Q: What is the target?

A: It is Prp, a ribosomal processing cysteine protease from Brachyspira, possibly just one domain of it. The binder is a nanobody. All structures and binding outcomes here are computed, not measured.

Q: These are the sequences, numbered straight along each chain without antibody numbering.

Target: MASLVYIVYNSDSIMKCITVEGHAGIKKSGEGYEVCIALSILAQAMYKALIHTVGKKFLKYKTDDGLLSLELINIDKLDADKKKEYELVSNGYLIGIKSLIKEYPDFIKYKEEYKNGT

Starting nanobody: EVQLQASGGGLVQPGGSLRLSCAASGIDFPISEMSWYRQAPGKQREVVATILNPNIAEYQDSVEGRFTISRDMAKNTVYLQMNSLKPEDTAVYFCNAQDYSNGVEDYWGQGTQVTVSS

Here is the predicted structure of the unmutated complex.
Amino acid sequence: MASLVYIVYNSDSIMKCITVEGHAGIKKSGEGYEVCIALSILAQAMYKALIHTVGKKFLKYKTDDGLLSLELINIDKLDADKKKEYELVSNGYLIGIKSLIKEYPDFIKYKEEYKNGT
Amino acid sequence: EVQLQASGGGLVQPGGSLRLSCAASGIDFPISEMSWYRQAPGKQREVVATILNPNIAEYQDSVEGRFTISRDMAKNTVYLQMNSLKPEDTAVYFCNAQDYSNGVEDYWGQGTQVTVSS
Repeated sequence: MASLVYIVYNSDSIMKCITVEGHAGIKKSGEGYEVCIALSILAQAMYKALIHTVGKKFLKYKTDDGLLSLELINIDKLDADKKKEYELVSNGYLIGIKSLIKEYPDFIKYKEEYKNGT
Repeated sequence: EVQLQASGGGLVQPGGSLRLSCAASGIDFPISEMSWYRQAPGKQREVVATILNPNIAEYQDSVEGRFTISRDMAKNTVYLQMNSLKPEDTAVYFCNAQDYSNGVEDYWGQGTQVTVSS
């Protein structure tokens, strides 16, 4: 059983939304469980870093049974300096995710979508 | 079927420059990660540069500052600008694309010979 990471970029290649889906009923041991923990920690660290950079009013964060999502909202009100900070944090997250995919390719399904221009 | 076509190799004197390009076809969406690898005679193939979506570049230490990876996402084409070439850069250069949708799927192009000789 594999976790799903789904990323949506906007037309400016800014990460608009990320959804991480780990499944309820994954064993509490083994590589699937370890990967699920690692994905959750990466997303939580990104969220907390973004609170301290762009501010909570620009973020929608939801955790539910086996689902985590983070969305950047009010992008039109985000100035250029804050957009740079957002991109630095989200790039760090992307590097972490892709490292996990390479290490545990059977445990992560990954999909990305580009709105308007790809 | 995904196909990668690499070009731009050749013979150049030390200190010279070359630009490699690699176009991906048979795919309707941007590939998440594209890389240049090289293989010198008697050595194992090694990664030279990688570009991750949206635009994160990573380099082997020996080429950093001299080589620049870039891409045109609309054309699914990756480039390697190689400056200040040294005899040690002599190798067959291969482009690689990685799709993460269902595990990690590698796609490889045919190599292009780069020879740096005085």

Where is the site?

A: It spans a helical stretch of the target from E87 to K102, strand residues including Y9, Y110, E112 and Y114, and loops around S13 and P105. The nanobody approaches mainly through its three binding loops, CDR1, CDR2 and CDR3. Each trial makes swaps in the incumbent, the best nanobody so far.

Q: Trial 1 swaps I to L at position 56 and Y to Q at position 100. Characterise the predicted outcome.

A: Improved binding is predicted, and this becomes the incumbent. In CDR2, L56 keeps isoleucine's contact with target N91 and I95 but loses L94. In CDR3, Q100 still lies against target I101 and Y110 and keeps the backbone hydrogen bond to Y110. Where tyrosine rested on target K98, glutamine hydrogen-bonds to it. That polar partner may suit the lysine, though neither swap is tested alone.

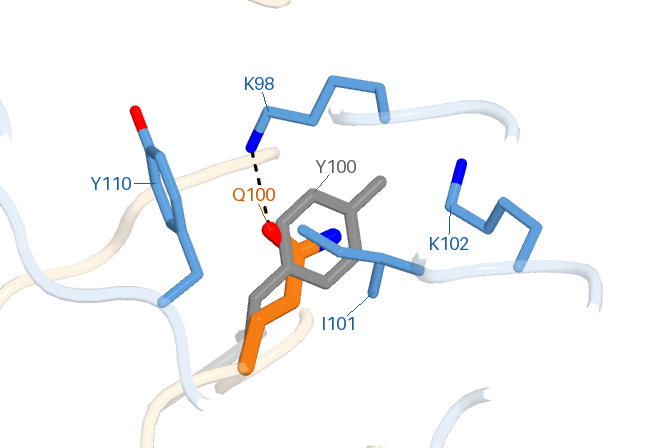
Y to Q at position 100 beside target K98, I101, K102 and Y110, with the old side chain gray, the new one orange and the target blue. In every panel, a dashed line is a polar contact in that particular model; the text goes by what most predictions agree on, which may be fewer bonds.

Q: Trial 2 swaps Q to F at position 100 and E to K at 105. True or false: predicted binding weakens.

A: True, it is predicted to weaken. F100 rests against target K98, I101, K102 and Y110, but both the K98 hydrogen bond and the backbone bond to Y110 disappear. Binder V104 also leaves target P105. Lost hydrogen bonds may be the cost, although the charge reversal at binder position 105, which makes no steady contact, could contribute.

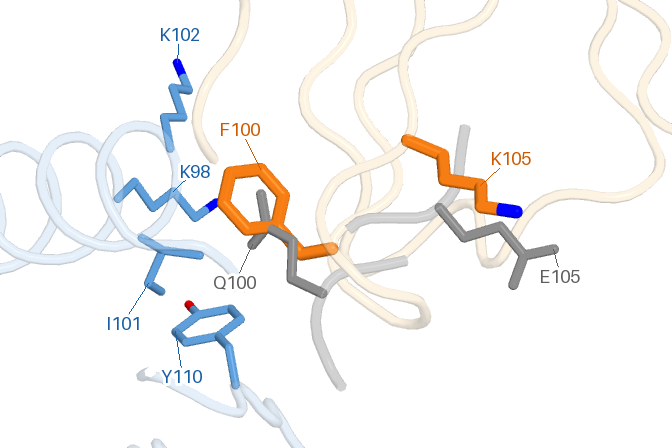
Q to F at position 100 and E to K at 105, with target K98, I101, K102 and Y110.

Q: Trial 3 swaps Q to D at position 100. Summarise the predicted consequence.

A: Greatly reduced binding is expected. Aspartate forms a salt bridge with target K98 and keeps glutamine's other contacts, so the contacts do not explain the drop. Perhaps stripping water from a short, charged side chain beside target I101 costs more than the bridge repays.

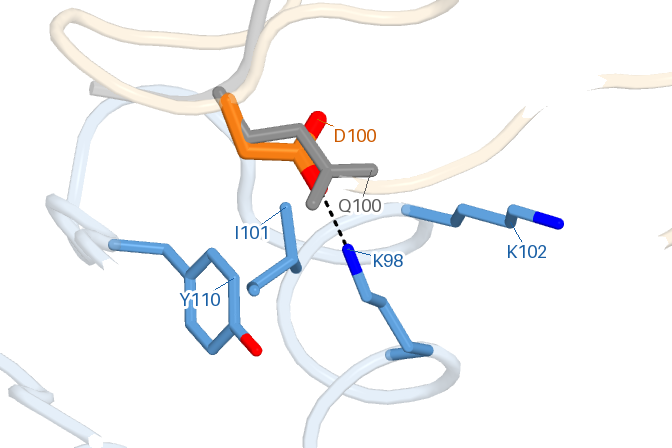
Q to D at position 100, with target K98, I101, K102 and Y110.

Q: Trial 4 swaps G to Q at position 103. How would you characterise the prediction?

A: Predicted binding is severely impaired. This CDR3 glycine only grazes target P105 and I108, yet with glutamine no reliable pose emerges. The loop may need glycine's backbone freedom, or lack room for a side chain.

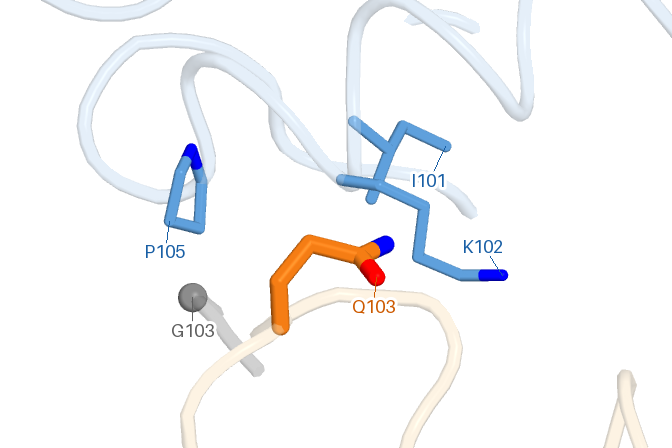
G to Q at position 103, overlaid on the incumbent's pose near target I101, K102 and P105.

Q: Trial 5 swaps N to E at position 53 and Q to I at 100. True or false: the modelled binder is weaker.

A: True, it is predicted to be far weaker, and its placement is uncertain. Binder N53 lies against target Y9 and L94, where a charge may be unwelcome. Isoleucine also cannot make glutamine's side-chain hydrogen bond to target K98. Either could be responsible.

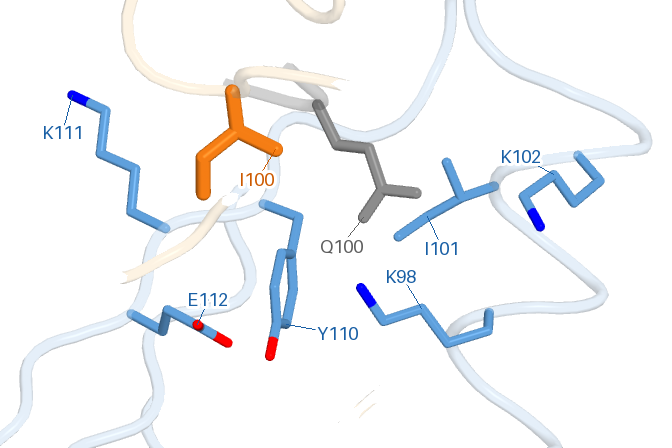
Q to I at position 100, overlaid on the incumbent's pose near target K98, I101 and Y110.

Q: Trial 6 swaps L to Y at position 56 and S to D at 101. Summarise the expected effect.

A: Predicted binding falls sharply, with no dependable pose. Tyrosine may be too large for leucine's place against target N91 and I95. Binder S101, in CDR3, touches target K111, but offering that lysine an acidic partner does not rescue the pair.

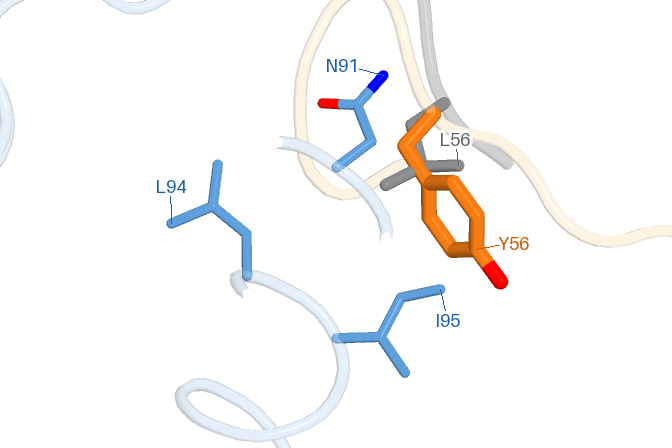
L to Y at position 56, with target N91, L94 and I95.

Q: Trial 7 swaps N to Y at position 55 and S to N at 101. Characterise the computed outcome.

A: Heavily impaired binding is predicted, and the complex is unresolved. Binder N55, in CDR2, brushes target D12, S13, E87 and N91, a polar patch that may not suit an aromatic ring. Enlarging the serine beside target K111 could equally be the cause.

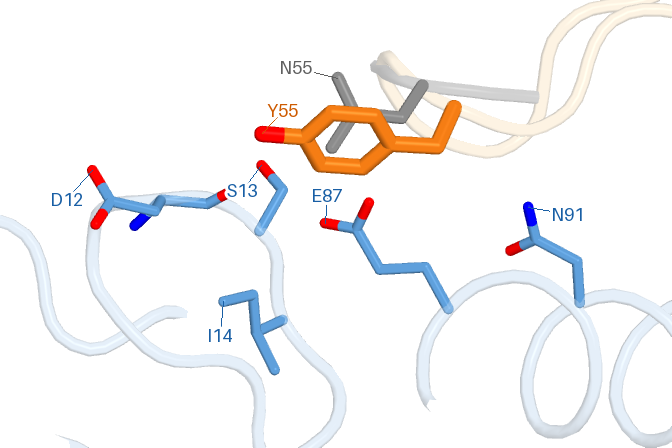
N to Y at position 55, overlaid on the incumbent's pose near target D12, S13, E87 and N91.

Q: Trial 8 swaps L to G at position 56 and S to R at 101. True or false: expected binding drops.

A: True, a steep drop is predicted, without a trustworthy pose. Glycine removes the side chain covering target N91 and I95, while arginine brings positive charge toward target K111. Both are plausible penalties.

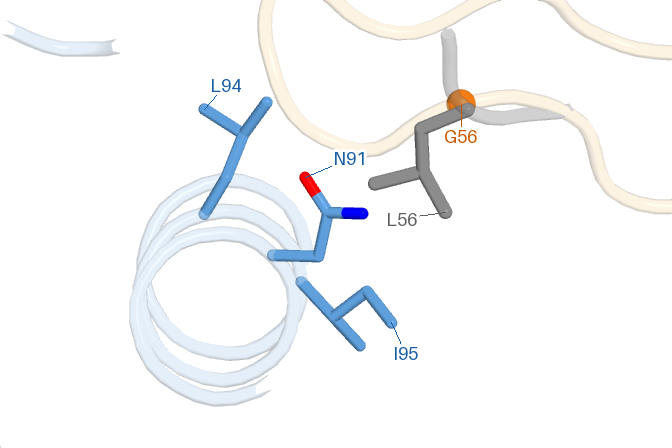
L to G at position 56, overlaid on the incumbent's pose near target N91, L94 and I95.

Q: Trial 9 swaps P to W at position 30 and G to L at 103. Sum up the prediction.

A: Much weaker binding is predicted, with no settled placement. Binder P30, in CDR1, has no steady target contact to lose. Replacing G103 near target P105 may be enough, as in trial 4, but tryptophan could add its own cost.

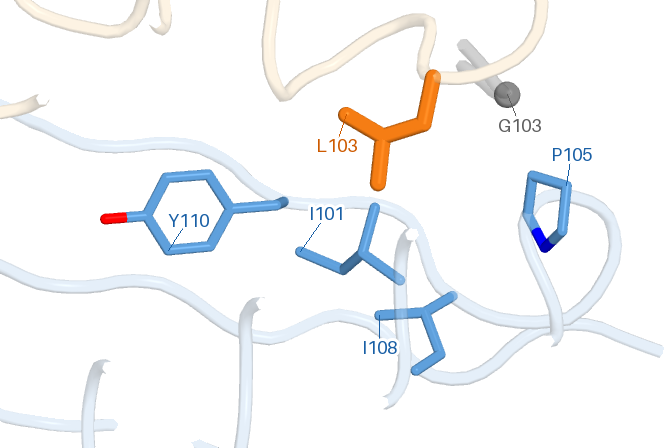
G to L at position 103, overlaid on the incumbent's pose near target I101, P105, I108 and Y110.

Q: Trial 10 swaps P to Y at position 30. Characterise the modelled result.

A: Predicted binding is badly impaired, and the pose is unreliable. Since the proline makes no lasting contact, lost contacts cannot explain this. A bulky ring may reshape CDR1 or crowd the nearby target strands.

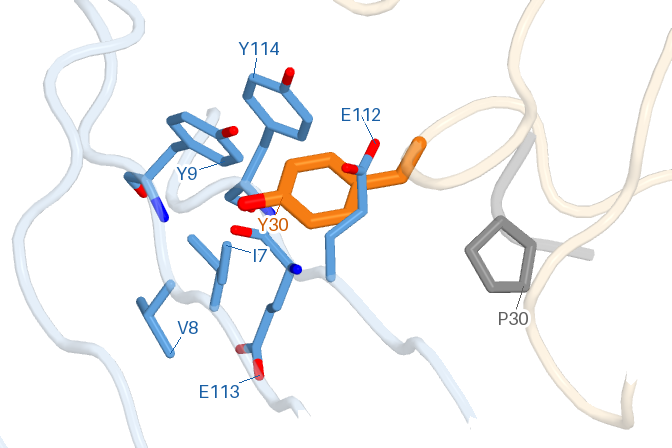
P to Y at position 30, overlaid on the incumbent's pose near target Y9, E112 and Y114.

Q: Trial 11 swaps P to H at position 54 and S to G at 101. True or false: predicted binding suffers.

A: True, a large loss is predicted, with no convincing pose. Binder P54 sits against target S13 and Y114, and its rigid ring may also shape CDR2. Glycine removes the side chain next to target K111 and could loosen CDR3. The effects cannot be separated.

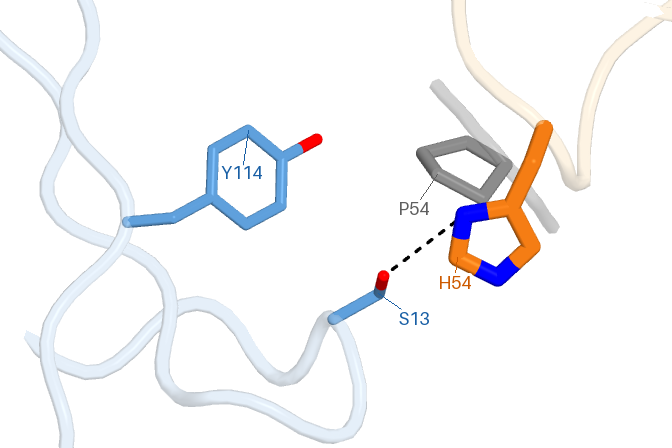
P to H at position 54, with target S13 and Y114.

Q: Trial 12 swaps L to N at position 56. Summarise the computed consequence.

A: Strongly reduced binding is expected, and the docking is uncertain. Asparagine is near leucine in size but polar, so this lone swap suggests that the spot against target N91 and I95 needs a hydrophobic side chain.

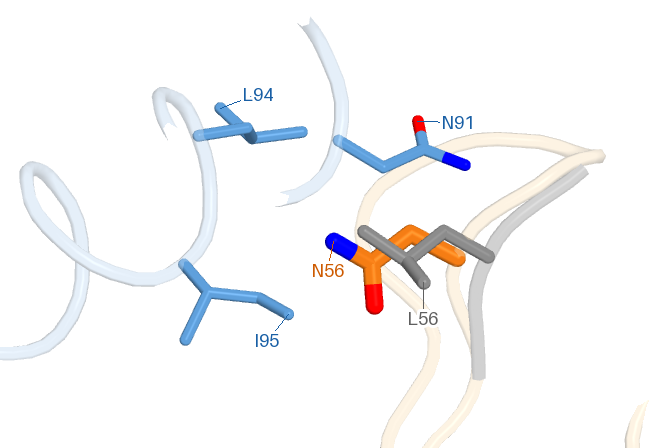
L to N at position 56, overlaid on the incumbent's pose near target N91, L94 and I95.

Q: Trial 13 swaps S to N at position 32. Characterise the expected outcome.

A: Predicted binding improves, giving a new incumbent. Like serine, this CDR1 asparagine bonds to target K98 through the backbone and rests on target Y110, though the contact with target E112 lapses. No new contact explains the gain. The larger amide may simply fit better.

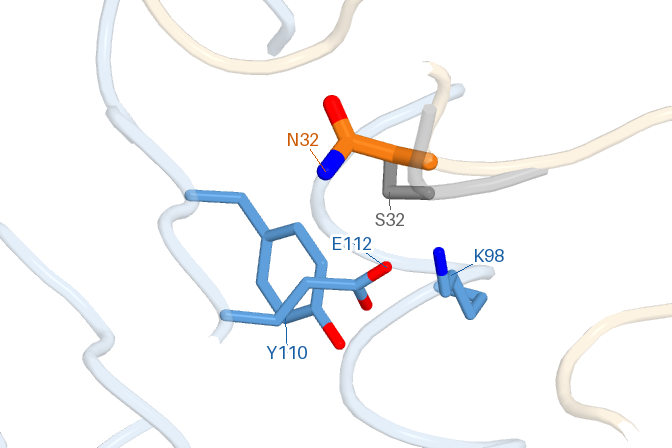
S to N at position 32, with target K98, Y110 and E112.

Q: Trial 14 swaps G to W at position 103 and V to W at 104. True or false: modelled binding weakens.

A: True, it is predicted to weaken drastically, leaving no credible pose. Two large rings replace the glycine and the compact valine beside target P105. Crowding is plausible, though losing the glycine might suffice.

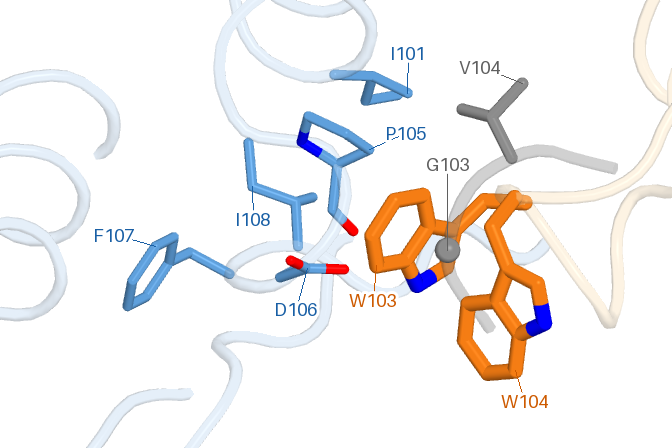
G to W at position 103 and V to W at 104, overlaid on the incumbent's pose near target I101, P105 and I108.

Q: Trial 15 swaps P to N at position 30 and N to R at 55. Summarise the predicted effect.

A: Enhanced binding is predicted, and both swaps enter the incumbent. Binder N55 hydrogen-bonds to the backbone of target D12 and S13. Arginine instead lies along target S13 and I14 and reaches target E87 for a salt bridge. Binder N30 makes no steady contact, but its loop neighbour N32 now touches target E112. Arginine's reach and charge offer the more visible explanation, though the credit belongs to the pair.

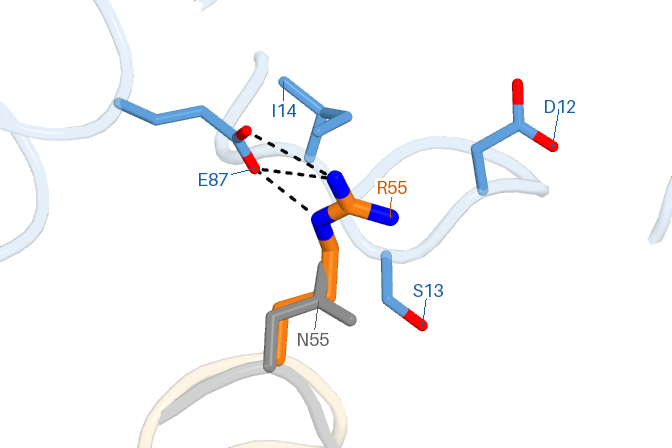
N to R at position 55, with target D12, S13, I14 and E87.

Q: Trial 16 swaps F to S at position 29. Characterise the prediction.

A: Predicted binding is about unchanged, so the incumbent stays. Neither side chain at this CDR1 position steadily touches the target. Elsewhere, binder L52 meets target K98, and binder Q100 leaves target Y110 while binder S101 takes over the backbone bond. These shifts may roughly cancel.

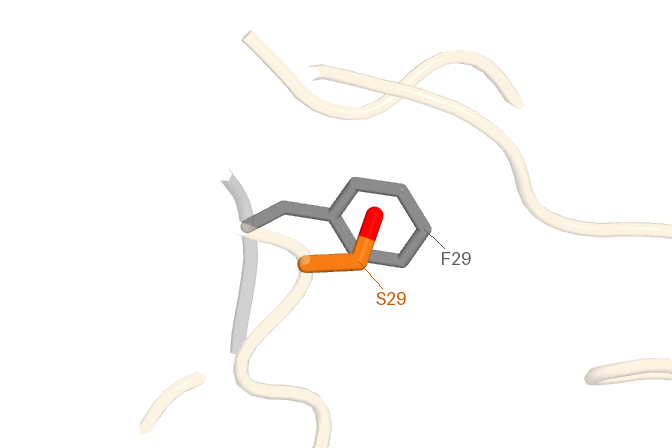
F to S at position 29, with no target residue close enough to draw.

Q: Trial 17 swaps D to T at position 28 and V to Y at 104. True or false: expected binding is weaker.

A: True, it is predicted to be much weaker. Position 28, in CDR1, has no steady contact either way, and tyrosine touches target P105 as valine does. Binder N53 loses target L94, but that small change hardly explains such a drop.

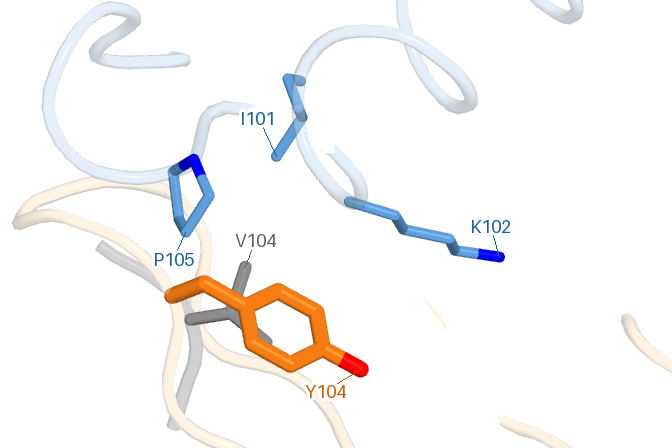
V to Y at position 104, with target I101, K102 and P105.

Q: Trial 18 swaps V to Y at position 104 and D to N at 106. Summarise the modelled consequence.

A: Greatly reduced binding is predicted. Tyrosine touches target I101 as well as P105, binder S101 gains a backbone bond to target Y110, and binder position 106 stays out of steady contact. The added contacts do not account for a loss. Tyrosine is common to this trial and trial 17, making it the suspect, but both also remove an aspartate.

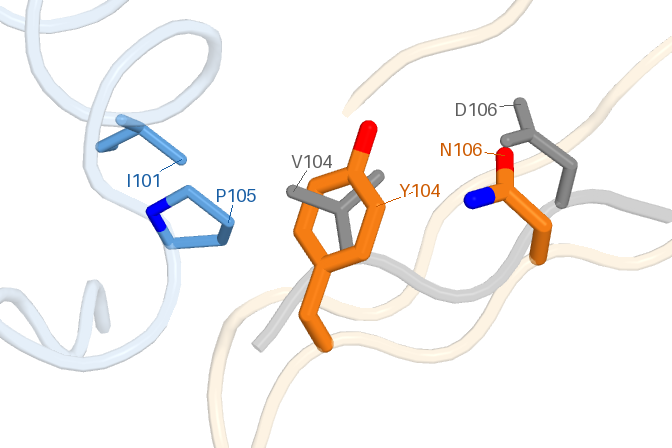
V to Y at position 104 and D to N at 106, with target I101 and P105.

Q: Which design is best overall?

A: The incumbent from trial 15, with a confidently modelled interface and far better predicted binding than the start. It carries P to N at position 30, S to N at 32, N to R at 55, I to L at 56 and Y to Q at 100.

Final nanobody: EVQLQASGGGLVQPGGSLRLSCAASGIDFNINEMSWYRQAPGKQREVVATILNPRLAEYQDSVEGRFTISRDMAKNTVYLQMNSLKPEDTAVYFCNAQDQSNGVEDYWGQGTQVTVSS

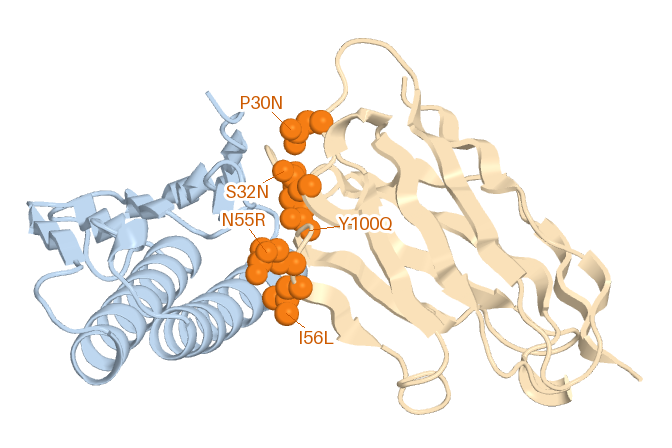
The whole final complex, with the target pale blue, the binder pale orange and the side chains that differ from the start as orange spheres.

Q: What does this target want from a binder?

A: The predictions favor polar partners around target K98 and the adjoining strand. Neutral Q100 hydrogen-bonds to that lysine and pairs backbones with target Y110. Binder E33 forms salt bridges with target K98 and K102, while binder N32 rests on target Y110 and hydrogen-bonds to target E112.

In CDR2, they favor a long, positive R55 reaching target E87 and an aliphatic L56 against target N91 and I95. Binder N53 meets target Y9 and L94, and binder P54 and framework M73 rest on target Y114. In CDR3, they favor keeping G103 and a compact V104 beside target P105.

The clearest things to avoid, each tested alone, are aspartate at binder position 100, asparagine at 56, glutamine at 103 and tyrosine at 30. Aromatic rings at 104 and replacements for S101 also accompany large predicted losses, but only in paired swaps. An added contact, even a salt bridge, does not by itself mean better predicted binding.